Engineer: The starting design is an antibody Fv against bacterial large ribosomal subunit protein uL30.

Target: MTKVRIKQIRSAIDRSTKQKRTLQALGLRKINASVEHQLNDNIRGMIFRVSHLVEVEEISGTDGSETKAAGGQSVNAIAEEE

Starting design: VH: DVQLQESGPSLVKPSQTLSLTCSVTGDSAMRVLNSWIRKFPGNRLEYMGYVITKDNTYYNPSLKSRISITRDTSKNQYYLDLNSVTTEDTATYYCANGQGYYWGQGTLVTVSA VL: DIVLTQSPATLSVTPGNSVSLSCRASQSVSDDLHWYQQKSHESPRLLIKAASTLESGIPSRFSGSGSGTDFTLSINSVETEDFGMYFCQQYYNESITFGGGTKLEIK

Predicted starting complex, target first:
């Protein structure tokens, strides 16, 4: 299960009601707000609907606790998505 | 804000792999959903697919055995690979954000012997 | 796949007159439909989001209406820069499809 950080990078002002509700459902309320979600079909659909308003970053895409490998193995999480 | 630019060969031979790069500039923090769309001669548009993470992609079923869309967030680049091309793959290829909120300039790729 | 049928294929109009372009879906797509304009040698430009929401920076002479299966793009008082191709796109599900386009040309 891939975990992602979703950051709102554009304002919801002048956006459709549907886009505003999608941002709220993700937990995003203003520019620069960030939330973390387990990426599933529902979350993927939400990201797709507001794809121009958000930035998505994988934070645990390699599995096996790469973020917990404090012994300098954090590179795996970043490089794996490339 | 966000600028998208396609690069790659303009001529590819049948049976080869078509490989294109989409470079995203403007805001280096912009790691948005990248998609590829192509326009055939005769003005027919086809949505090819998108990538969110390496394990989370969507591919048009008509292409799914031949297509790969990948990304390198450290370079702000996205890649299209289309295997085993034929002359039917001759088109202008666009990278885009999401459904098509922002589009690159497009690059014509001709598949010809 | 959801088929989008655009009509007419070509529409000839004198600048200043108003036009309507049709997009019909083979099944309901709710309001998940975008309209794009593409002029010669340019990339497509998003005009209308979600059937009826005007994209920022698009002139107010453009408007969209409809839901379900029948959608209309209207251009009030066509200007010379409006000539080109117009496409509808559904994004109801991930199997995104486009209409075949309507060419708007000068009469």
């Amino acid at each position: 299960m891939t975990k992602v950080r979703i950051k709102q990078i554009r304002s919801a002002i002048d956006r459709s009601t549907k886009q505003k509700r999608t941002l709220q459902a993700l937990g995003l309320r203003k520019i620069n707000a960030s939330v973390e979600h387990q990426l599933n079909d529902n979350i993927r659909g939400m990201i797709f609907r507001v794809s121009h308003l958000v930035e998505v970053e994988e934070i645990s895409g390699t599995d096996g606790s790469e973020t917990k490998a404090a012994g300098g193995q954090s590179v795996n999480a970043i490089a794996e998505e490339e | 804000d966000v600028q998208l630019q396609e690069s790659g060969p303009s001529l590819v031979k049948p049976s080869q792999t078509l490989s294109l790069t989409c470079s995203v500039t403007g805001d280096s923090a912009m790691r948005v959903l990248n998609s590829w769309i192509r326009k055939f001669p005769g003005n027919r548009l086809e949505y090819m697919g998108y990538v969110i993470t390496k394990d989370n992609t969507y591919y048009n079923p008509s292409l799914k055995s031949r297509i790969s869309i990948t990304r390198d967030t450290s370079k702000n680049q996205y890649y299209l690979d289309l295997n085993s091309v034929t002359t039917e793959d001759t088109a202008t290829y666009y990278c885009a954000n999401g459904q098509g909120y922002y589009w690159g300039q497009g690059t014509l790729v001709t598949v010809s012997a | 796949d959801i088929v989008l049928t655009q009509s007419p294929a070509t529409l000839s109009v004198t600048p200043g007159n108003s036009v309507s372009l049709s997009c019909r879906a083979s099944q309901s797509v709710s309001d998940d439909l975008h309209w794009y304009q593409q002029k010669s040698h340019e990339s497509p430009r998003l005009l209308i989001k979600a059937a009826s929401t005007l994209e920022s920076g698009i002139p107010s002479r453009f408007s969209g209406s409809g839901s379900g299966t029948d959608f209309t793009l209207s251009i009030n008082s066509v200007e010379t820069e409006d000539f080109g191709m117009y496409f509808c796109q559904q994004y109801y599900n991930e199997s995104i499809t486009f209409g075949g386009g309507t060419k708007l040309e000068i009469k």

How does it sit?

Analyst: Structures and binding outcomes here are all predictions, with no affinity measurements behind them. Numbering is sequential along each chain, and binder residues carry VH or VL.

The target's helical Phe48 is surrounded by VH Leu33, Tyr50 and Gln99 and VL Tyr91 and Ile96. VL Asp32 forms salt bridges with target Lys18 and Arg49, and VL Glu94 with target Arg44. VH Arg31 lies along a target strand, pairing with Glu55.

Engineer: The first round makes two swaps in CDR-H2, VH Ile52Val and Lys54Glu. What happens?

Analyst: Predicted binding is unchanged. VH Ile52 rests against target Arg44 and Ile47, while the shorter valine meets Leu39 instead. VH position 54 has no lasting contact with either charge. The starting design remains the working design.

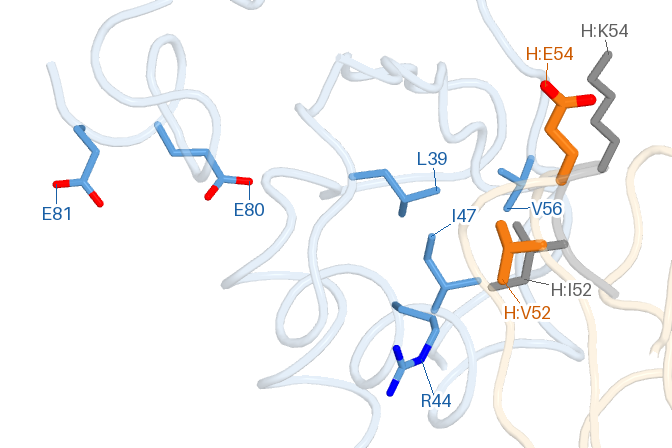
VH Ile52Val and Lys54Glu near target Leu39, Arg44 and Ile47, with old side chains gray, new ones orange and target residues blue. Each close-up shows one of several predicted models, with close polar atoms joined by dashes; the text goes by what most predictions agree on, which may be fewer bonds.

Engineer: What about VH Thr53Ser in CDR-H2 with VH Tyr102His in CDR-H3?

Analyst: There is no predicted gain or loss. VH Thr53 leans on target Glu58, which serine only grazes, and histidine drops the tyrosine's hydrogen bond to target Arg10. Neither contact seems essential, and the swaps are not kept.

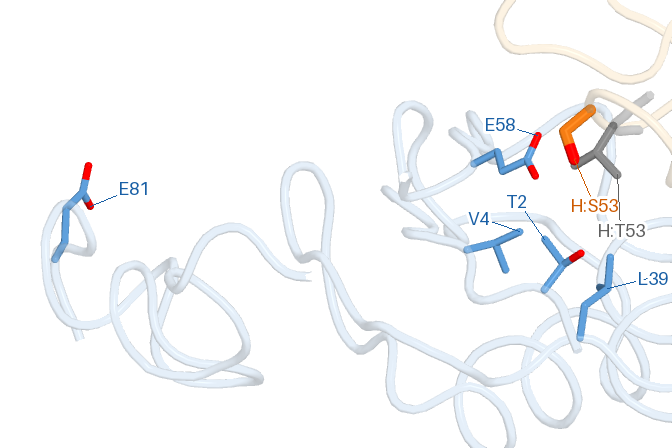
VH Thr53Ser with target Thr2, Val4, Leu39 and Glu58.

Engineer: And VH Arg31Tyr in CDR-H1, again with VH Tyr102His?

Analyst: Predicted binding holds level, so neither is kept. Tyrosine gives up the arginine's salt bridge to target Glu55 and its backbone hydrogen bond to Val56, and histidine again misses Arg10. VL Ser30 gains a hydrogen bond to target Lys18, which may compensate, or those bonds may simply contribute little.

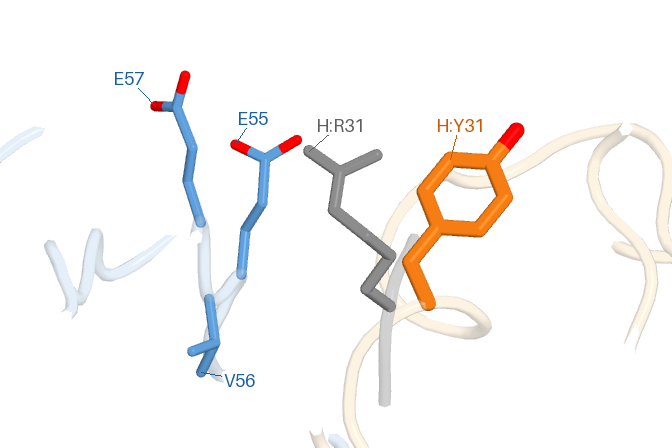
VH Arg31Tyr beside target Glu55, Val56 and Glu57.

Engineer: How do VL Asp32Glu in CDR-L1 and VL Tyr91Leu in CDR-L3 fare?

Analyst: They leave predicted binding unchanged and are set aside. Glutamate touches target Lys18 but loses the aspartate's salt bridges to Lys18 and Arg49. Leucine meets target Phe48 as tyrosine does, so that contact needs no aromatic ring.

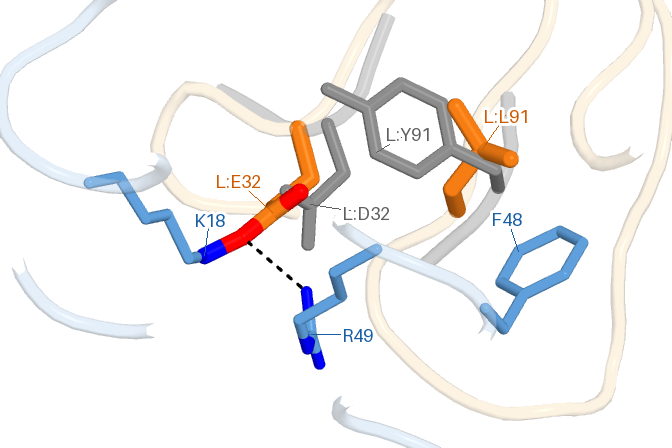
VL Asp32Glu and Tyr91Leu with target Lys18, Phe48 and Arg49.

Engineer: What does VH Leu33Met do alone, in CDR-H1?

Analyst: Predicted binding stays the same. Leucine touches target Phe48 and Ser51, and methionine keeps only Phe48. Either hydrophobic side chain apparently serves against that ring, and leucine stays.

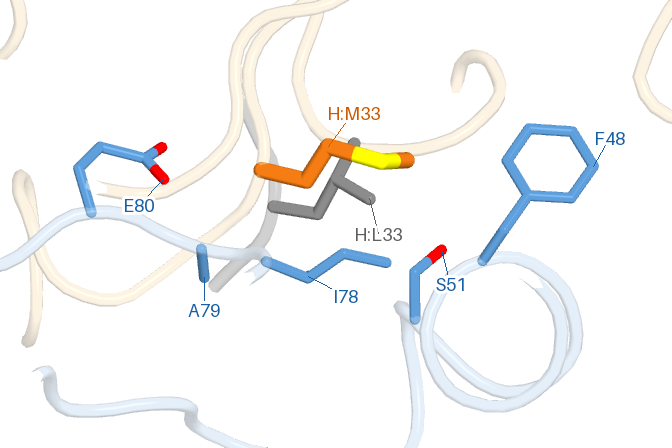
VH Leu33Met near target Phe48 and Ser51.

Engineer: Next is VH Asn97Pro in CDR-H3 with VL Tyr91Glu.

Analyst: The pair is neutral for predicted binding and is not kept. VH position 97 goes from brushing target Ser51 to brushing His52. The glutamate leaves target Phe48, only skimming Gln19 and Arg49. VH Tyr47 now contacts Phe48, perhaps making up for it.

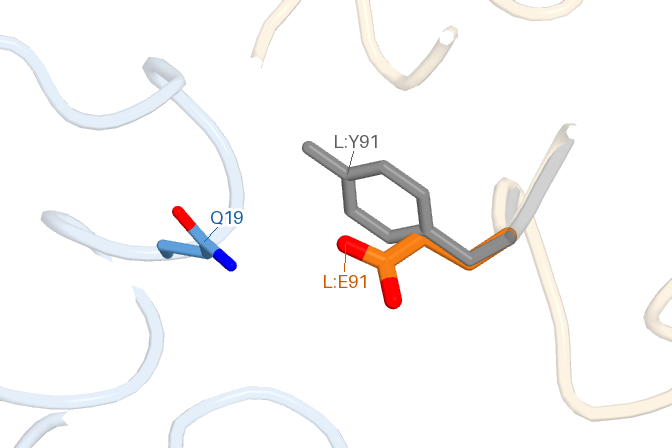
VL Tyr91Glu near target Gln19, with the old binder laid onto the new pose.

Engineer: What comes of VH Thr53Val with VL Asp32Gly?

Analyst: Predicted binding is unchanged, though the pose moves. Valine sits against target Glu58 like the similarly sized threonine. Glycine removes the salt bridges to target Lys18 and Arg49, while VL Asp31 picks up target Ser16 and Thr17. Those bridges again look dispensable. The working design stands.

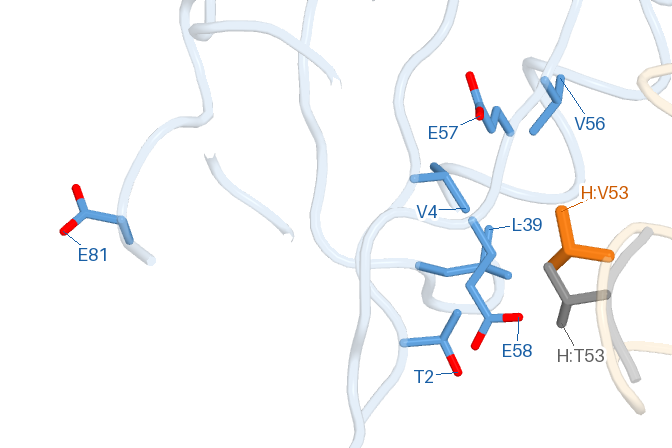
VH Thr53Val with target Val4, Leu39, Val56 and Glu58.

Engineer: And VH Lys54Leu with VH Tyr102Glu?

Analyst: Neither a gain nor a loss is predicted, and both are dropped. Leucine makes glancing contact with target Glu58, where lysine has nothing steady. Glutamate loses the tyrosine's bond to target Arg10 and forms no salt bridge, despite the complementary charge.

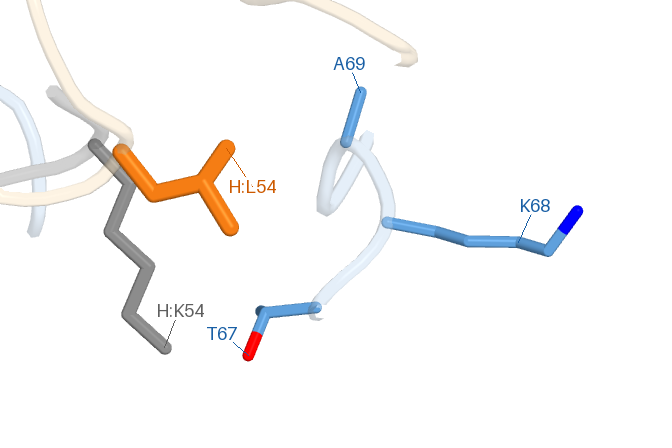
VH Lys54Leu near target Thr67, Lys68 and Ala69, with the old binder laid onto the new pose.

Engineer: What about VL Ser30Asp in CDR-L1 with VL Lys49Pro in the framework?

Analyst: Predicted binding is improved, and this becomes the working design. Aspartate forms a salt bridge with target Lys18, where serine has no stable partner. VL Lys49 sits close to target Arg15, positive against positive. Proline removes that charge without touching the target, and in the shifted pose VL Glu55 pairs with Arg15. Better charge matching on this basic surface is the likely reason, though the swaps' shares cannot be separated.

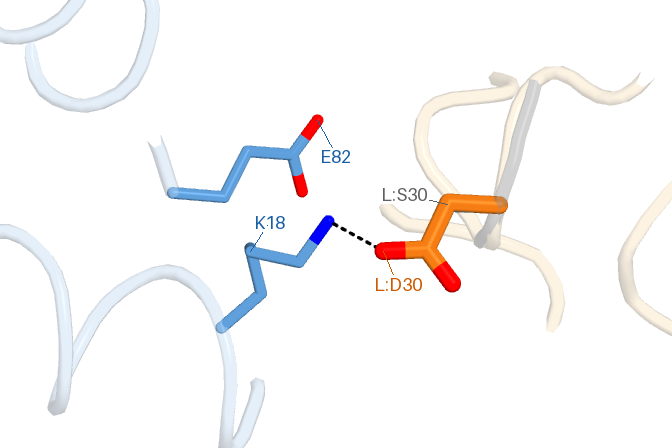
VL Ser30Asp with target Lys18 and Glu82, the old binder laid onto the new pose.

Engineer: The next round pairs VH Val32Pro in CDR-H1 with VH Thr53Ile.

Analyst: That brings a large predicted gain, and both swaps join the working design. VH Val32 only grazes target Ser51 and Val54, whereas proline nestles against these plus Ile47 and Val56. Isoleucine trades the threonine's contact with target Glu58 for Val4, Leu39, Ile47 and Val56.

The pose shifts too: VH Arg31 leaves target Glu55 and Val56 for Ile9, and VH Asp27 pairs with target Arg10. Covering the nonpolar patch between helix and strands plausibly drives the gain. Serine and valine at VH 53 may be too short for it, but neither is tested alongside the proline, so isoleucine cannot take sole credit.

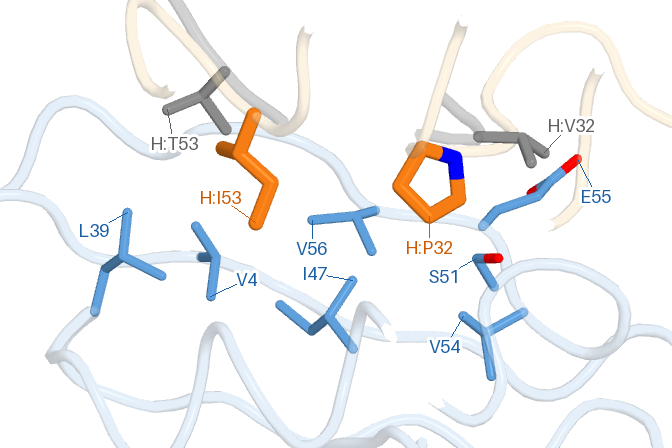
VH Thr53Ile and Val32Pro with target Val4, Leu39, Ile47, Ser51, Val54 and Val56.

Engineer: How about VH Met30Ser in CDR-H1 with VH Tyr101Asp in CDR-H3?

Analyst: A large predicted loss follows, so the working design is retained. Serine keeps the methionine's contact with target Glu55 and backbone bond to Val56, but loses Glu57. VH Tyr101 hydrogen-bonds to target Gln19 and His52 and lies against His52, while aspartate scarcely reaches His52 or Arg10. The pose moves, breaking the VH Asp27 bridge to target Arg10. Losing the tyrosine's reach may be costly, but either swap could be responsible.

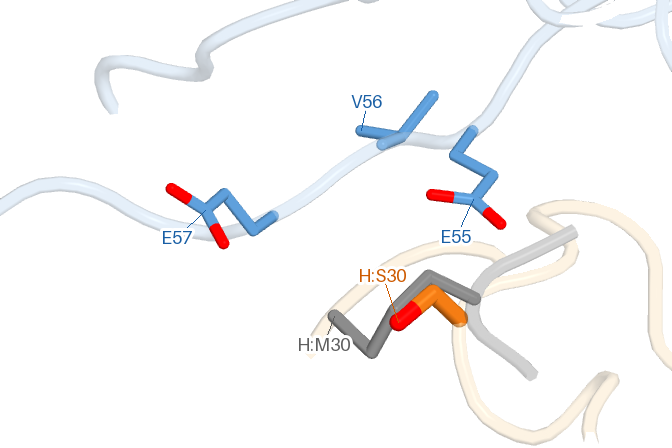
VH Met30Ser beside target Glu55, Val56 and Glu57.

Engineer: What does VH Arg31Pro do by itself?

Analyst: Predicted binding is unchanged, and arginine stays. It touches target Ile9 but sits near the like-charged Arg10. Proline gives up both and just skims target Val54. Those effects may cancel, and together with the earlier tyrosine this suggests a tolerant position.

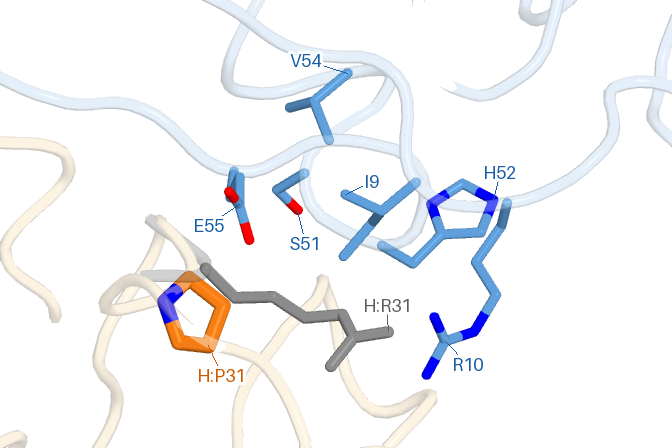
VH Arg31Pro with target Ile9, Arg10, His52 and Val54.

Engineer: And VH Asn56Tyr, in CDR-H2?

Analyst: This gives a predicted gain and enters the working design. Both side chains rest on target Arg44, but an aromatic ring offers a broader surface to arginine's chain and flat charged group, which may explain it. Elsewhere, VH Arg31 gains a hydrogen bond to the backbone of target His52, while VH Tyr101 loses its bond to that residue.

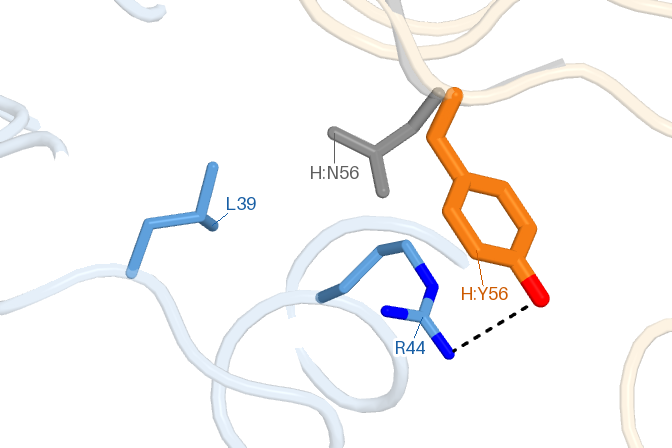
VH Asn56Tyr with target Leu39 and Arg44.

Engineer: What happens with VH Asn34Trp in CDR-H1 and VH Thr57Ala in CDR-H2?

Analyst: Predicted binding is sharply reduced, and both are discarded. Neither position steadily touches the target, before or after. Yet the pose shifts, with VH Ile52 losing target Phe48 and VH Ile53 losing Ile47. Bulky tryptophan could disturb the loops' support, although the alanine may contribute too.

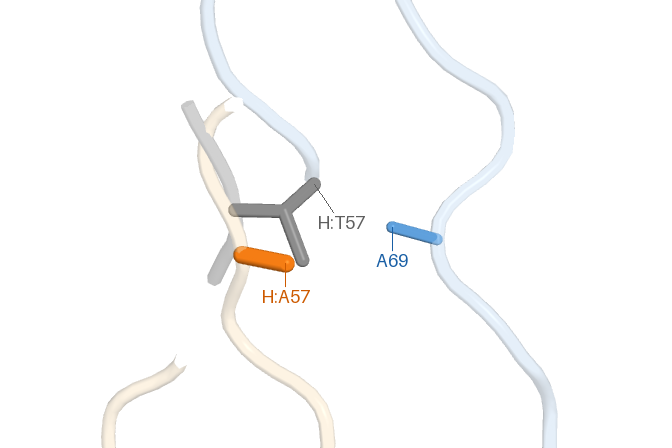
VH Thr57Ala near target Ala69, with the old binder laid onto the new pose.

Engineer: And VL Tyr92Asp, in CDR-L3?

Analyst: Predicted binding is reduced, so tyrosine stays. Neither residue has a steady target contact, leaving no direct explanation. VL Glu94 slips off target Phe48 and VH Ile53 off Ile47, suggesting that the tyrosine helps position the interface.

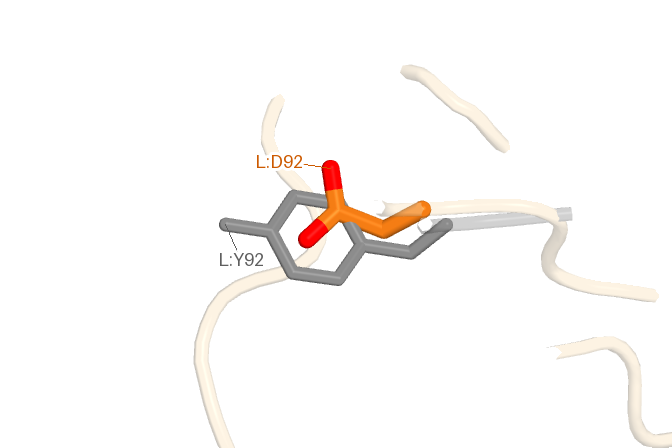
VL Tyr92Asp, with no target residue close enough to draw.

Engineer: Which design is best overall?

Analyst: The one carrying VH Val32Pro, Thr53Ile and Asn56Tyr with VL Ser30Asp and Lys49Pro. Its predicted binding is greatly improved over the start, and its interface is modelled with confidence.

Final design: VH: DVQLQESGPSLVKPSQTLSLTCSVTGDSAMRPLNSWIRKFPGNRLEYMGYVIIKDYTYYNPSLKSRISITRDTSKNQYYLDLNSVTTEDTATYYCANGQGYYWGQGTLVTVSA VL: DIVLTQSPATLSVTPGNSVSLSCRASQSVDDDLHWYQQKSHESPRLLIPAASTLESGIPSRFSGSGSGTDFTLSINSVETEDFGMYFCQQYYNESITFGGGTKLEIK

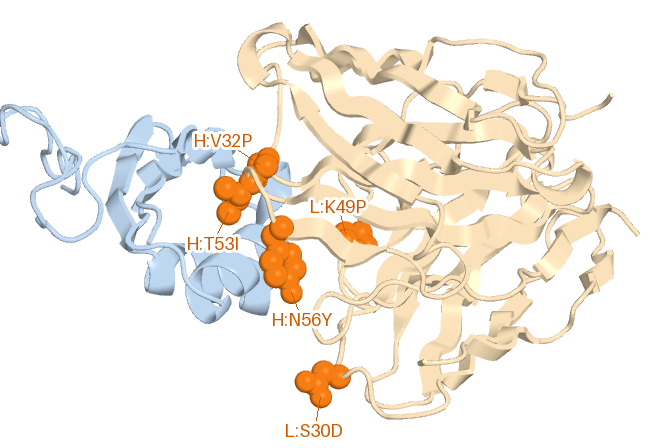
The whole final complex, target pale blue and binder pale orange, with side chains that differ from the start as orange spheres.

Engineer: So what does this target want from a binder?

Analyst: The predictions favor hydrophobic and aromatic side chains around target Phe48, here including VH Leu33, Tyr50 and Ile52 and VL Ile96. They favor extending that cover over target Leu39, Ile47, Val54 and Val56, as VH Pro32 and Ile53 do together. Tyrosine suits VH 56 against target Arg44, and probably VH 101 against Gln19 and His52.

The basic rim suits acidic partners: VH Asp27 for target Arg10, VL Glu55 for Arg15, VL Glu94 for Arg44, and VL Asp31 and Asp32 for Lys18. Individual bridges appear replaceable, and the one from VL Asp30 is absent in the final model.

The predictions argue against a positive charge facing target Arg15, against shrinking VH Met30 and Tyr101 together, and against treating residues without target contacts as free to change, particularly VL Tyr92 and the VH Asn34 and Thr57 pair.